Client: A glutamate on one strand of my target, the Protein YjdM C-terminal domain-containing protein, sits against my antibody Fv's CDR-H3 loop. What would improve the interface around it?

Target: MSDDIVRDSNGAALADGDSVTVIKDLKVKGTSETIKRGTLVKGIRLTGKPGEVECNTRQVKGLVLKTEFLKKA

Starting Fv: VH: EVQLVQSGAEVKKPGSSVKVSCKASGGIFNNYAFSWVRQAPGQGLEWMGVIIPQVGSTNYAQKFQGRVTITADESTSTAYMELSSLRSEDTAVYYCARRELGSRAFDSWGQGTLVTVSS VL: NFMLTQPHSVSESPGKTVTISCTRSSGSIGKSQVQWYQQRPGSAPTTVIYENSKRPSGVPDRFSGSIDSSSNSASLTISGLKTEDEADYYCQSYDSSLYSGVFGGGTKLTVL

Predicted complex (target, then binder):
Amino acid sequence: MSDDIVRDSNGAALADGDSVTVIKDLKVKGTSETIKRGTLVKGIRLTGKPGEVECNTRQVKGLVLKTEFLKKA
Amino acid sequence: EVQLVQSGAEVKKPGSSVKVSCKASGGIFNNYAFSWVRQAPGQGLEWMGVIIPQVGSTNYAQKFQGRVTITADESTSTAYMELSSLRSEDTAVYYCARRELGSRAFDSWGQGTLVTVSS
Amino acid sequence: NFMLTQPHSVSESPGKTVTISCTRSSGSIGKSQVQWYQQRPGSAPTTVIYENSKRPSGVPDRFSGSIDSSSNSASLTISGLKTEDEADYYCQSYDSSLYSGVFGGGTKLTVL
Repeated sequence: MSDDIVRDSNGAALADGDSVTVIKDLKVKGTSETIKRGTLVKGIRLTGKPGEVECNTRQVKGLVLKTEFLKKA
Repeated sequence: EVQLVQSGAEVKKPGSSVKVSCKASGGIFNNYAFSWVRQAPGQGLEWMGVIIPQVGSTNYAQKFQGRVTITADESTSTAYMELSSLRSEDTAVYYCARRELGSRAFDSWGQGTLVTVSS
Repeated sequence: NFMLTQPHSVSESPGKTVTISCTRSSGSIGKSQVQWYQQRPGSAPTTVIYENSKRPSGVPDRFSGSIDSSSNSASLTISGLKTEDEADYYCQSYDSSLYSGVFGGGTKLTVL
């Protein structure tokens, strides 16, 4: 049975305000920006869906990332 | 300069459906989440659901699960809410509200759309 | 799921201070972020407090928000009351376990 906990790529629980690192280069759809592997992303927000989080980065405001590509810092 | 402009008032019969639009200006559409909130006459605000157009994900309040569909069209910067199987208790003002991704607070509200359900 | 309970109405005189409570029925108020919205008659709501205690640009500093973990509640405090503050006030929060937003029942503020 799946649980309602939002989890990173390693199964670690994620919560509002956590920091994560990106585990591969991620091209941001609709822009020329790429979030490089190893980039630290602070202050994530849960969206109400498992498997995704909201965040802002210096390069891209208003971004949704898939948790399968994230590691809790 | 930030505006959410909703479609006009509607009168519907029980059992029918209504689709309300919410056209956004100001900002980049895909940087926001769009929520729908209704208010029956003399009653409080009731959260219905949300869409995140960037990824197309939706989340609905359990009360409306199975009757509400929230969609978005980036090319027209418009969010939509469709409520099916209308009943008289669905008579309400329906608001769209916008928030930045990464934030919890709505920064803009539409003017509201009165939907009246009567035979 | 949880509920947010507000008093149905409060009243106070101009120049005075009023506090509107918002009590969460289950789960910790401190683990979620509380927003407060003002709705004047015939108008759409507007945000007066977000993330427990922050004010949007243009909201006077006489509006403040706080959290009390011991009573599992949030509070909106309005000092220096003005007649223009007469409105309905709603607290709101999210519950990640429900993946949905929740509004309190609303409080009618009357300024006499």

Consultant: That is target Glu54, which forms a salt bridge with HC Arg99. HC and LC mean the antibody's heavy and light chains, each numbered sequentially. All structures and binding effects here are computed estimates, untested by experiment.

Client: HC Asn31 in CDR-H1 only grazes target Lys61 and Gly62. Does Asn31 to Tyr make the antibody bind better?

Consultant: Yes, predicted binding goes up, and this mutant becomes the current lead. The ring lies against target Thr31, Val60, Lys61 and Gly62, probably covering surface that asparagine is too small to reach.

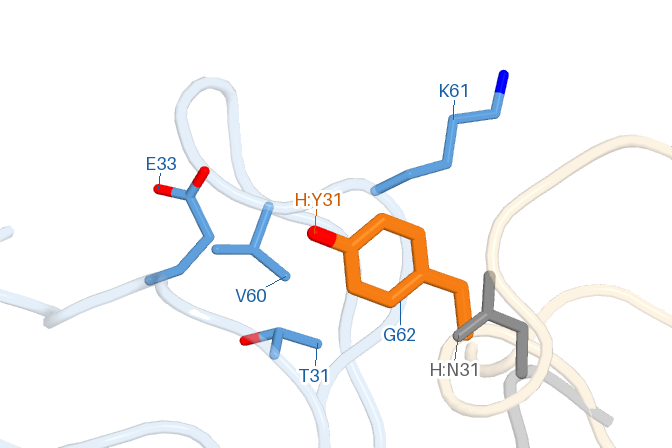
HC Asn31 (gray) to Tyr (orange), with target Thr31, Val60, Lys61 and Gly62 in blue. The close-ups each come from a single predicted structure, whose polar contacts are dashed; the discussion ignores those that don't recur across predictions.

Client: HC Gln54 in CDR-H2 hydrogen-bonds to the target backbone at Gly62 and Val64 and rests against Leu63 and Val64. Does Gln54 to Leu make a better binder?

Consultant: No, a far worse one is predicted. No reliable bound arrangement emerges, but leucine's side chain cannot make those hydrogen bonds, which is the likely problem.

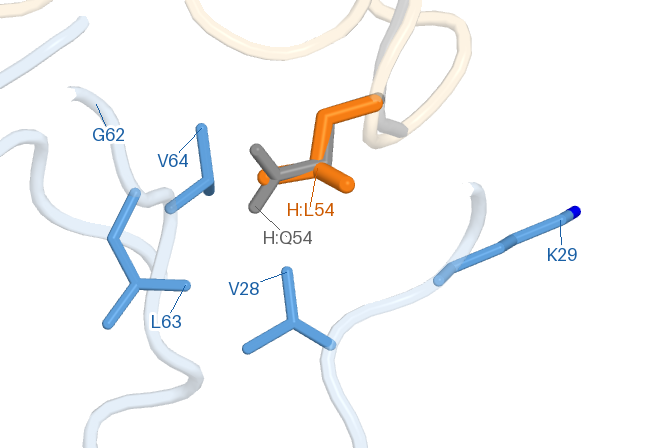
HC Gln54 to Leu, overlaid on the earlier pose beside target Gly62, Leu63 and Val64.

Client: HC Leu101 in CDR-H3 contacts target Glu54, Gly62 and Leu63, and its backbone bonds to Asn56. Is binding impaired by Leu101 to Arg?

Consultant: Yes, severely, in the prediction. The antibody cannot be placed with confidence. A long, charged side chain may fit poorly into this partly nonpolar patch.

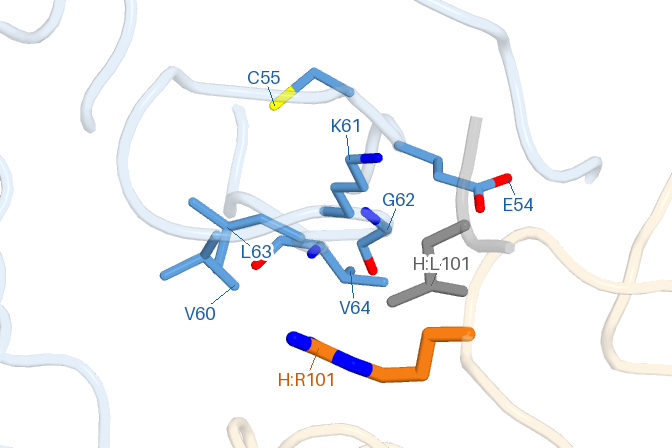
HC Leu101 to Arg, with target Glu54, Gly62, Leu63 and Val64.

Client: HC Tyr31 touches target Thr31, Val60, Lys61 and Gly62. How would Tyr31 to Phe change engagement?

Consultant: It leaves modelled engagement about unchanged, so tyrosine stays. Phenylalanine keeps those contacts except target Thr31, suggesting that the ring matters more than the hydroxyl.

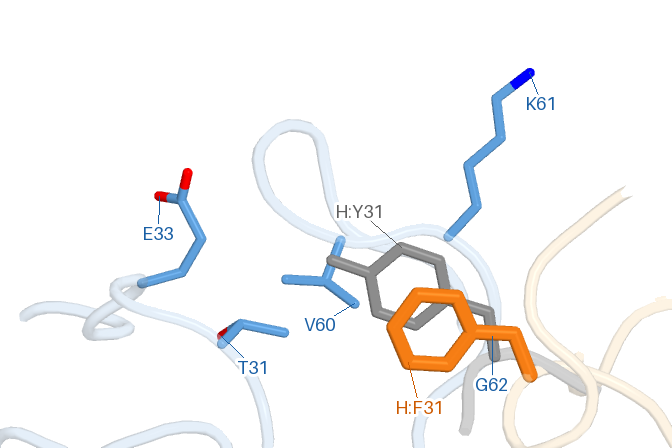
HC Tyr31 to Phe, with target Thr31, Val60, Lys61 and Gly62.

Client: Back at HC Leu101, against target Glu54, Gly62 and Leu63, does Leu101 to Gln improve binding?

Consultant: No, it is expected to bind far worse, again without a dependable pose. Glutamine is neutral, so charge alone cannot explain both results. The site seems to prefer a compact hydrophobic side chain.

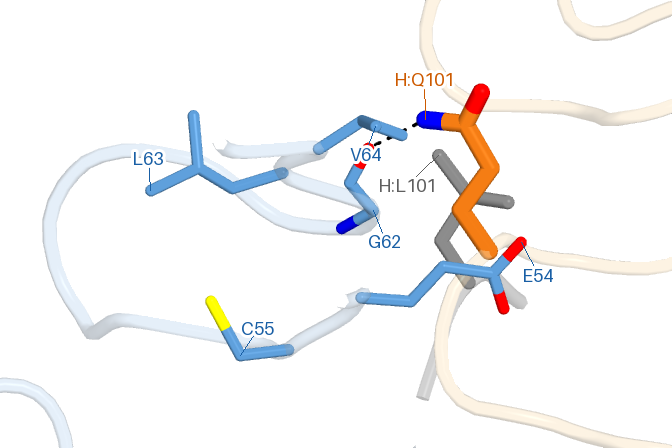
HC Leu101 to Gln, with target Glu54, Gly62 and Leu63.

Client: LC Gln33 in CDR-L1 just brushes target Arg45. Does Gln33 to Trp give a better binder?

Consultant: No, a much worse one, by prediction. The complex is too uncertain to read contacts from, though the bulky double ring may simply lack room.

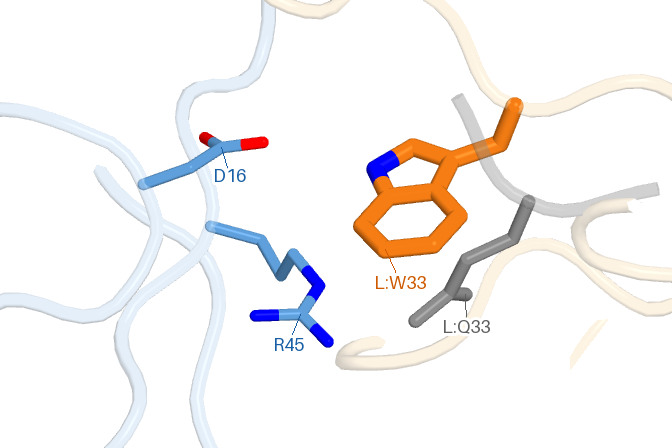
LC Gln33 to Trp, with target Asp16 and Arg45.

Client: LC Tyr99 in CDR-L3 lies over target Thr47 and Gly48 in the current lead. Is binding impaired by Tyr99 to Ser?

Consultant: No, predicted binding is roughly preserved, and the lead stands. Serine touches only target Gly48. Elsewhere, HC Ser57 and Asn59 lose hydrogen bonds, HC Leu101 gains contact with target Val64, and LC Lys54 nears the like-charged target Arg45. This ring appears dispensable.

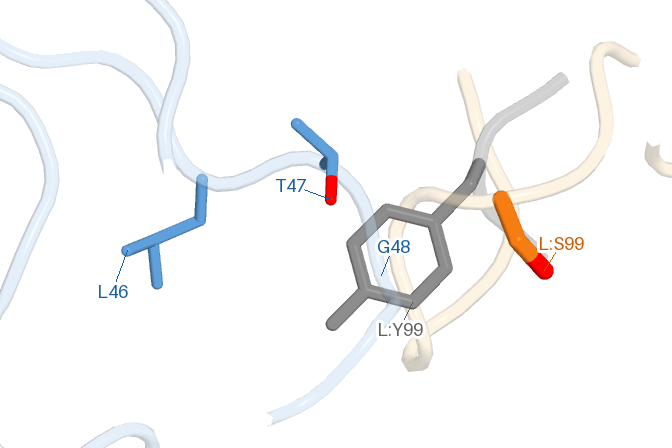
LC Tyr99 to Ser, with target Leu46, Thr47 and Gly48.

Client: HC Ser103 in CDR-H3 hardly reaches target Arg45 and Glu54. How would Ser103 to Glu affect engagement?

Consultant: Computed engagement is about the same, so serine remains. The glutamate hydrogen-bonds to target Asn56, and its backbone to Arg45. The cost of stripping water from a charged group may cancel those gains.

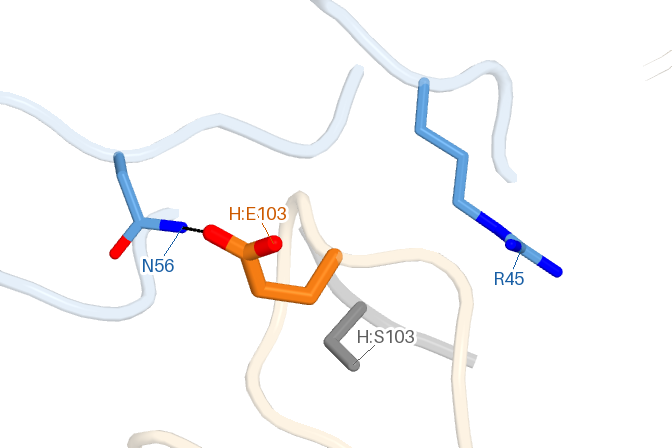
HC Ser103 to Glu, with target Arg45 and Asn56.

Client: Does LC Tyr99 to His, at the contact with target Thr47 and Gly48, make it bind better?

Consultant: No, predicted binding stays about level, and tyrosine is kept. Histidine retains both contacts and adds a hydrogen bond to the target's Gly48 backbone. Together with the serine mutant, this suggests a tolerant position.

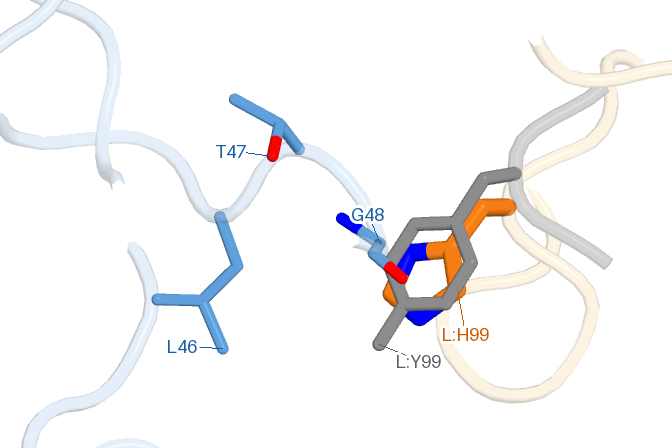
LC Tyr99 to His, with target Leu46, Thr47 and Gly48.

Client: LC Gln33 still only skims target Arg45. Does Gln33 to Phe make a better binder?

Consultant: Yes, it is predicted to, and it joins HC Tyr31 in the current lead. The ring settles against target Arg45, although HC Tyr31 loses touch with target Thr31. Aromatic faces pair well with arginine's flat, charged group, and phenylalanine presumably fits where the larger tryptophan does not.

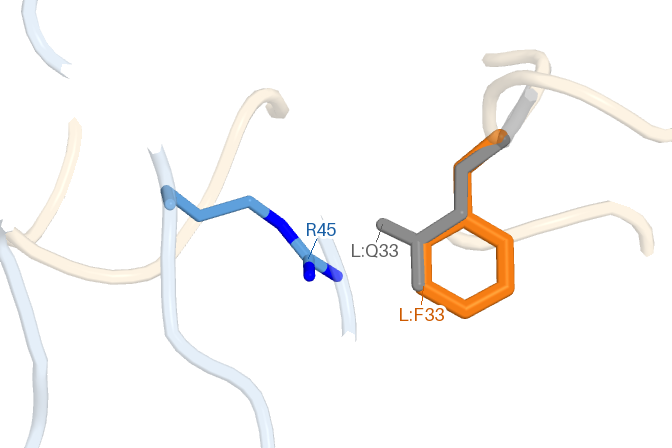
LC Gln33 to Phe beside target Arg45, with the earlier antibody overlaid on the new pose.

Client: HC Glu100 in CDR-H3 has a salt bridge to target Lys61 in the starting model, but only glancing contacts with Glu54 and Asn56 in the current lead. Is binding impaired by Glu100 to Gln?

Consultant: Not at all; predicted binding is enhanced, and the mutation is carried forward. Glutamine hydrogen-bonds to target Asn56 and the Lys61 backbone, and leans on that lysine. HC Tyr31 also gains contact with target Val60, and LC Phe33 with target Asp16, though LC Lys54 approaches target Arg45. The amide can donate hydrogen bonds, and removing a negative charge near target Glu54 may help too.

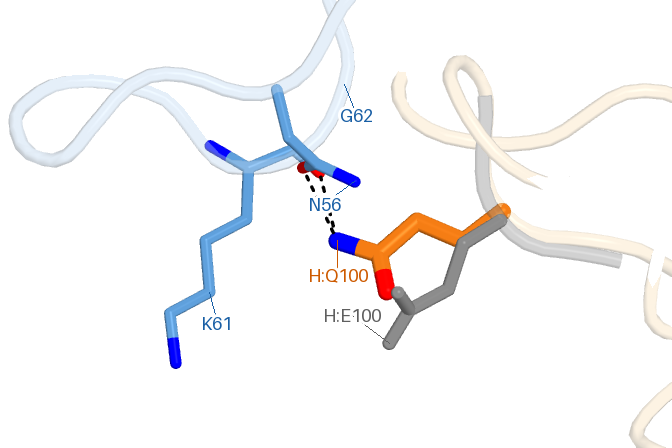
HC Glu100 to Gln, with target Asn56, Lys61 and Gly62.

Client: HC Gln54 still holds the target backbone at Gly62 and Val64. How would Gln54 to Ile change engagement?

Consultant: It greatly weakens modelled engagement. Isoleucine scarcely meets target Lys29, Gly62 and Val64. HC Tyr31 also loses target Val60 and Gly62, and HC Gln100 its bond to target Lys61. As with leucine, the missing amide likely removes an anchor.

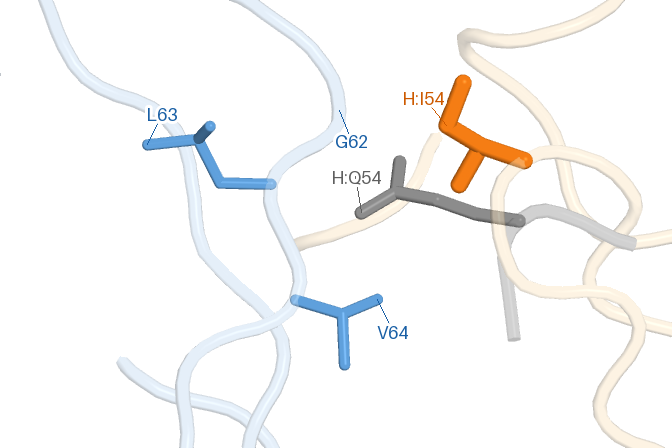
HC Gln54 to Ile, with target Gly62, Leu63 and Val64.

Client: HC Val55 in CDR-H2 sits against target Val64. Does Val55 to Gln improve binding?

Consultant: No, predicted binding falls sharply. Glutamine still touches target Val64, while HC Ser57 loses its hydrogen bond to target Glu52. The LC Ser99 mutant tolerates that same loss, so the contacts do not fully explain the drop. A polar group may suit this nonpolar spot poorly.

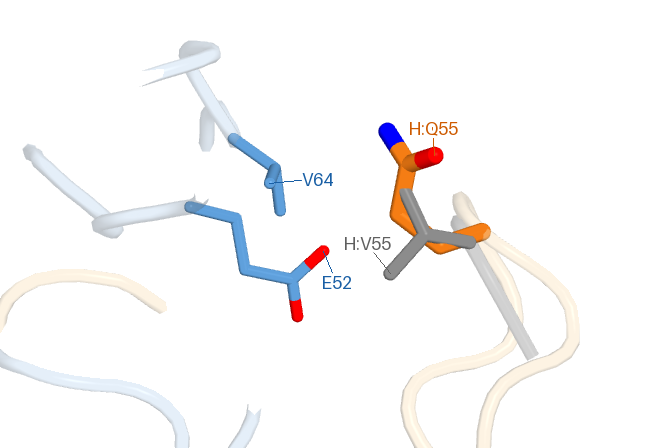
HC Val55 to Gln, with target Glu52 and Val64.

Client: HC Ile52 in CDR-H2 rests on target Thr47. Does Ile52 to Arg make a better binder?

Consultant: Yes, according to the prediction, and this mutant becomes the current lead. Arginine keeps target Thr47, reaches Val64, and forms salt bridges with Glu52 and Glu54. Elsewhere, HC Asn30 and Tyr31 gain contacts along the target's Lys29 to Thr31 loop, while HC Gln54, HC Gln100 and LC Phe33 shed some of theirs. Complementing the acidic pair probably outweighs those losses.

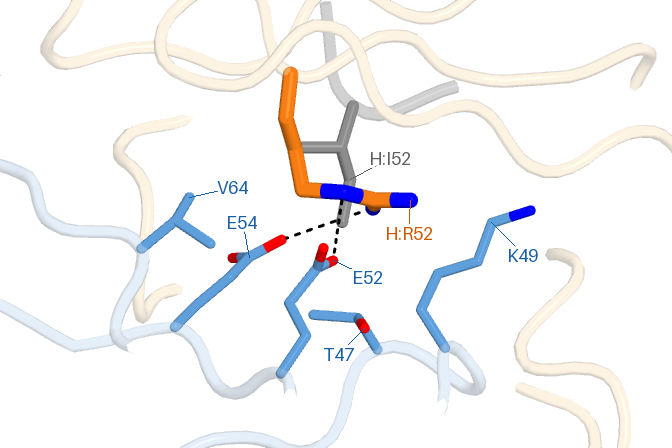
HC Ile52 to Arg, with target Thr47, Glu52, Glu54 and Val64.

Client: Is binding impaired by HC Val55 to Ile, where valine meets target Val64?

Consultant: No, it is essentially preserved in the model, and valine stays. Isoleucine makes the same contact, so nonpolar character seems to count for more than added size.

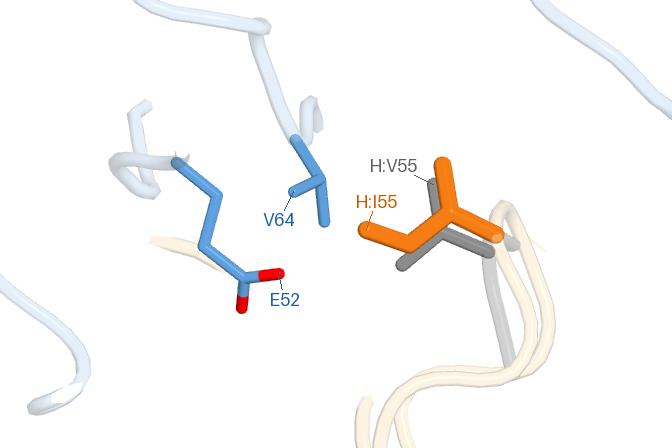
HC Val55 to Ile, with target Glu52 and Val64.

Client: Which design comes out best overall?

Consultant: The one combining HC Asn31 to Tyr, Ile52 to Arg and Glu100 to Gln with LC Gln33 to Phe. It is predicted to bind far better than the starting Fv, with a confidently modelled interface.

Final Fv: VH: EVQLVQSGAEVKKPGSSVKVSCKASGGIFNYYAFSWVRQAPGQGLEWMGVIRPQVGSTNYAQKFQGRVTITADESTSTAYMELSSLRSEDTAVYYCARRQLGSRAFDSWGQGTLVTVSS VL: NFMLTQPHSVSESPGKTVTISCTRSSGSIGKSFVQWYQQRPGSAPTTVIYENSKRPSGVPDRFSGSIDSSSNSASLTISGLKTEDEADYYCQSYDSSLYSGVFGGGTKLTVL

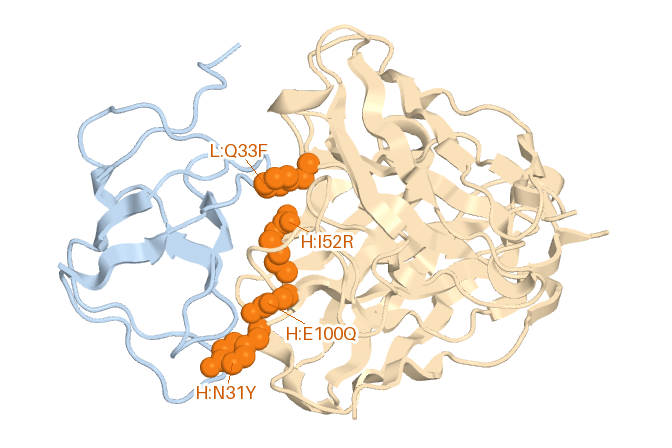
The final complex, with the target pale blue, the antibody pale orange and the mutated side chains as orange spheres.

Client: So what does this target want from a binder?

Consultant: The predictions favor positive charge facing target Glu52 and Glu54, from HC Arg52 and Arg99, with a neutral amide at HC position 100. Along target Val60 to Val64, they favor a ring at HC 31, a backbone-bonding glutamine at HC 54, valine or isoleucine at HC 55, and leucine at HC 101. Target Arg45 is best met by phenylalanine at LC 33.

They argue against hydrophobic replacements for HC Gln54, polar or charged ones for HC Leu101, glutamine at HC 55, and a ring as large as tryptophan at LC 33. Extra hydrogen bonds at LC 99 or HC 103 bring no clear predicted gain, so the priority is matching the target's acidic pair, exposed backbone and nearby nonpolar surface.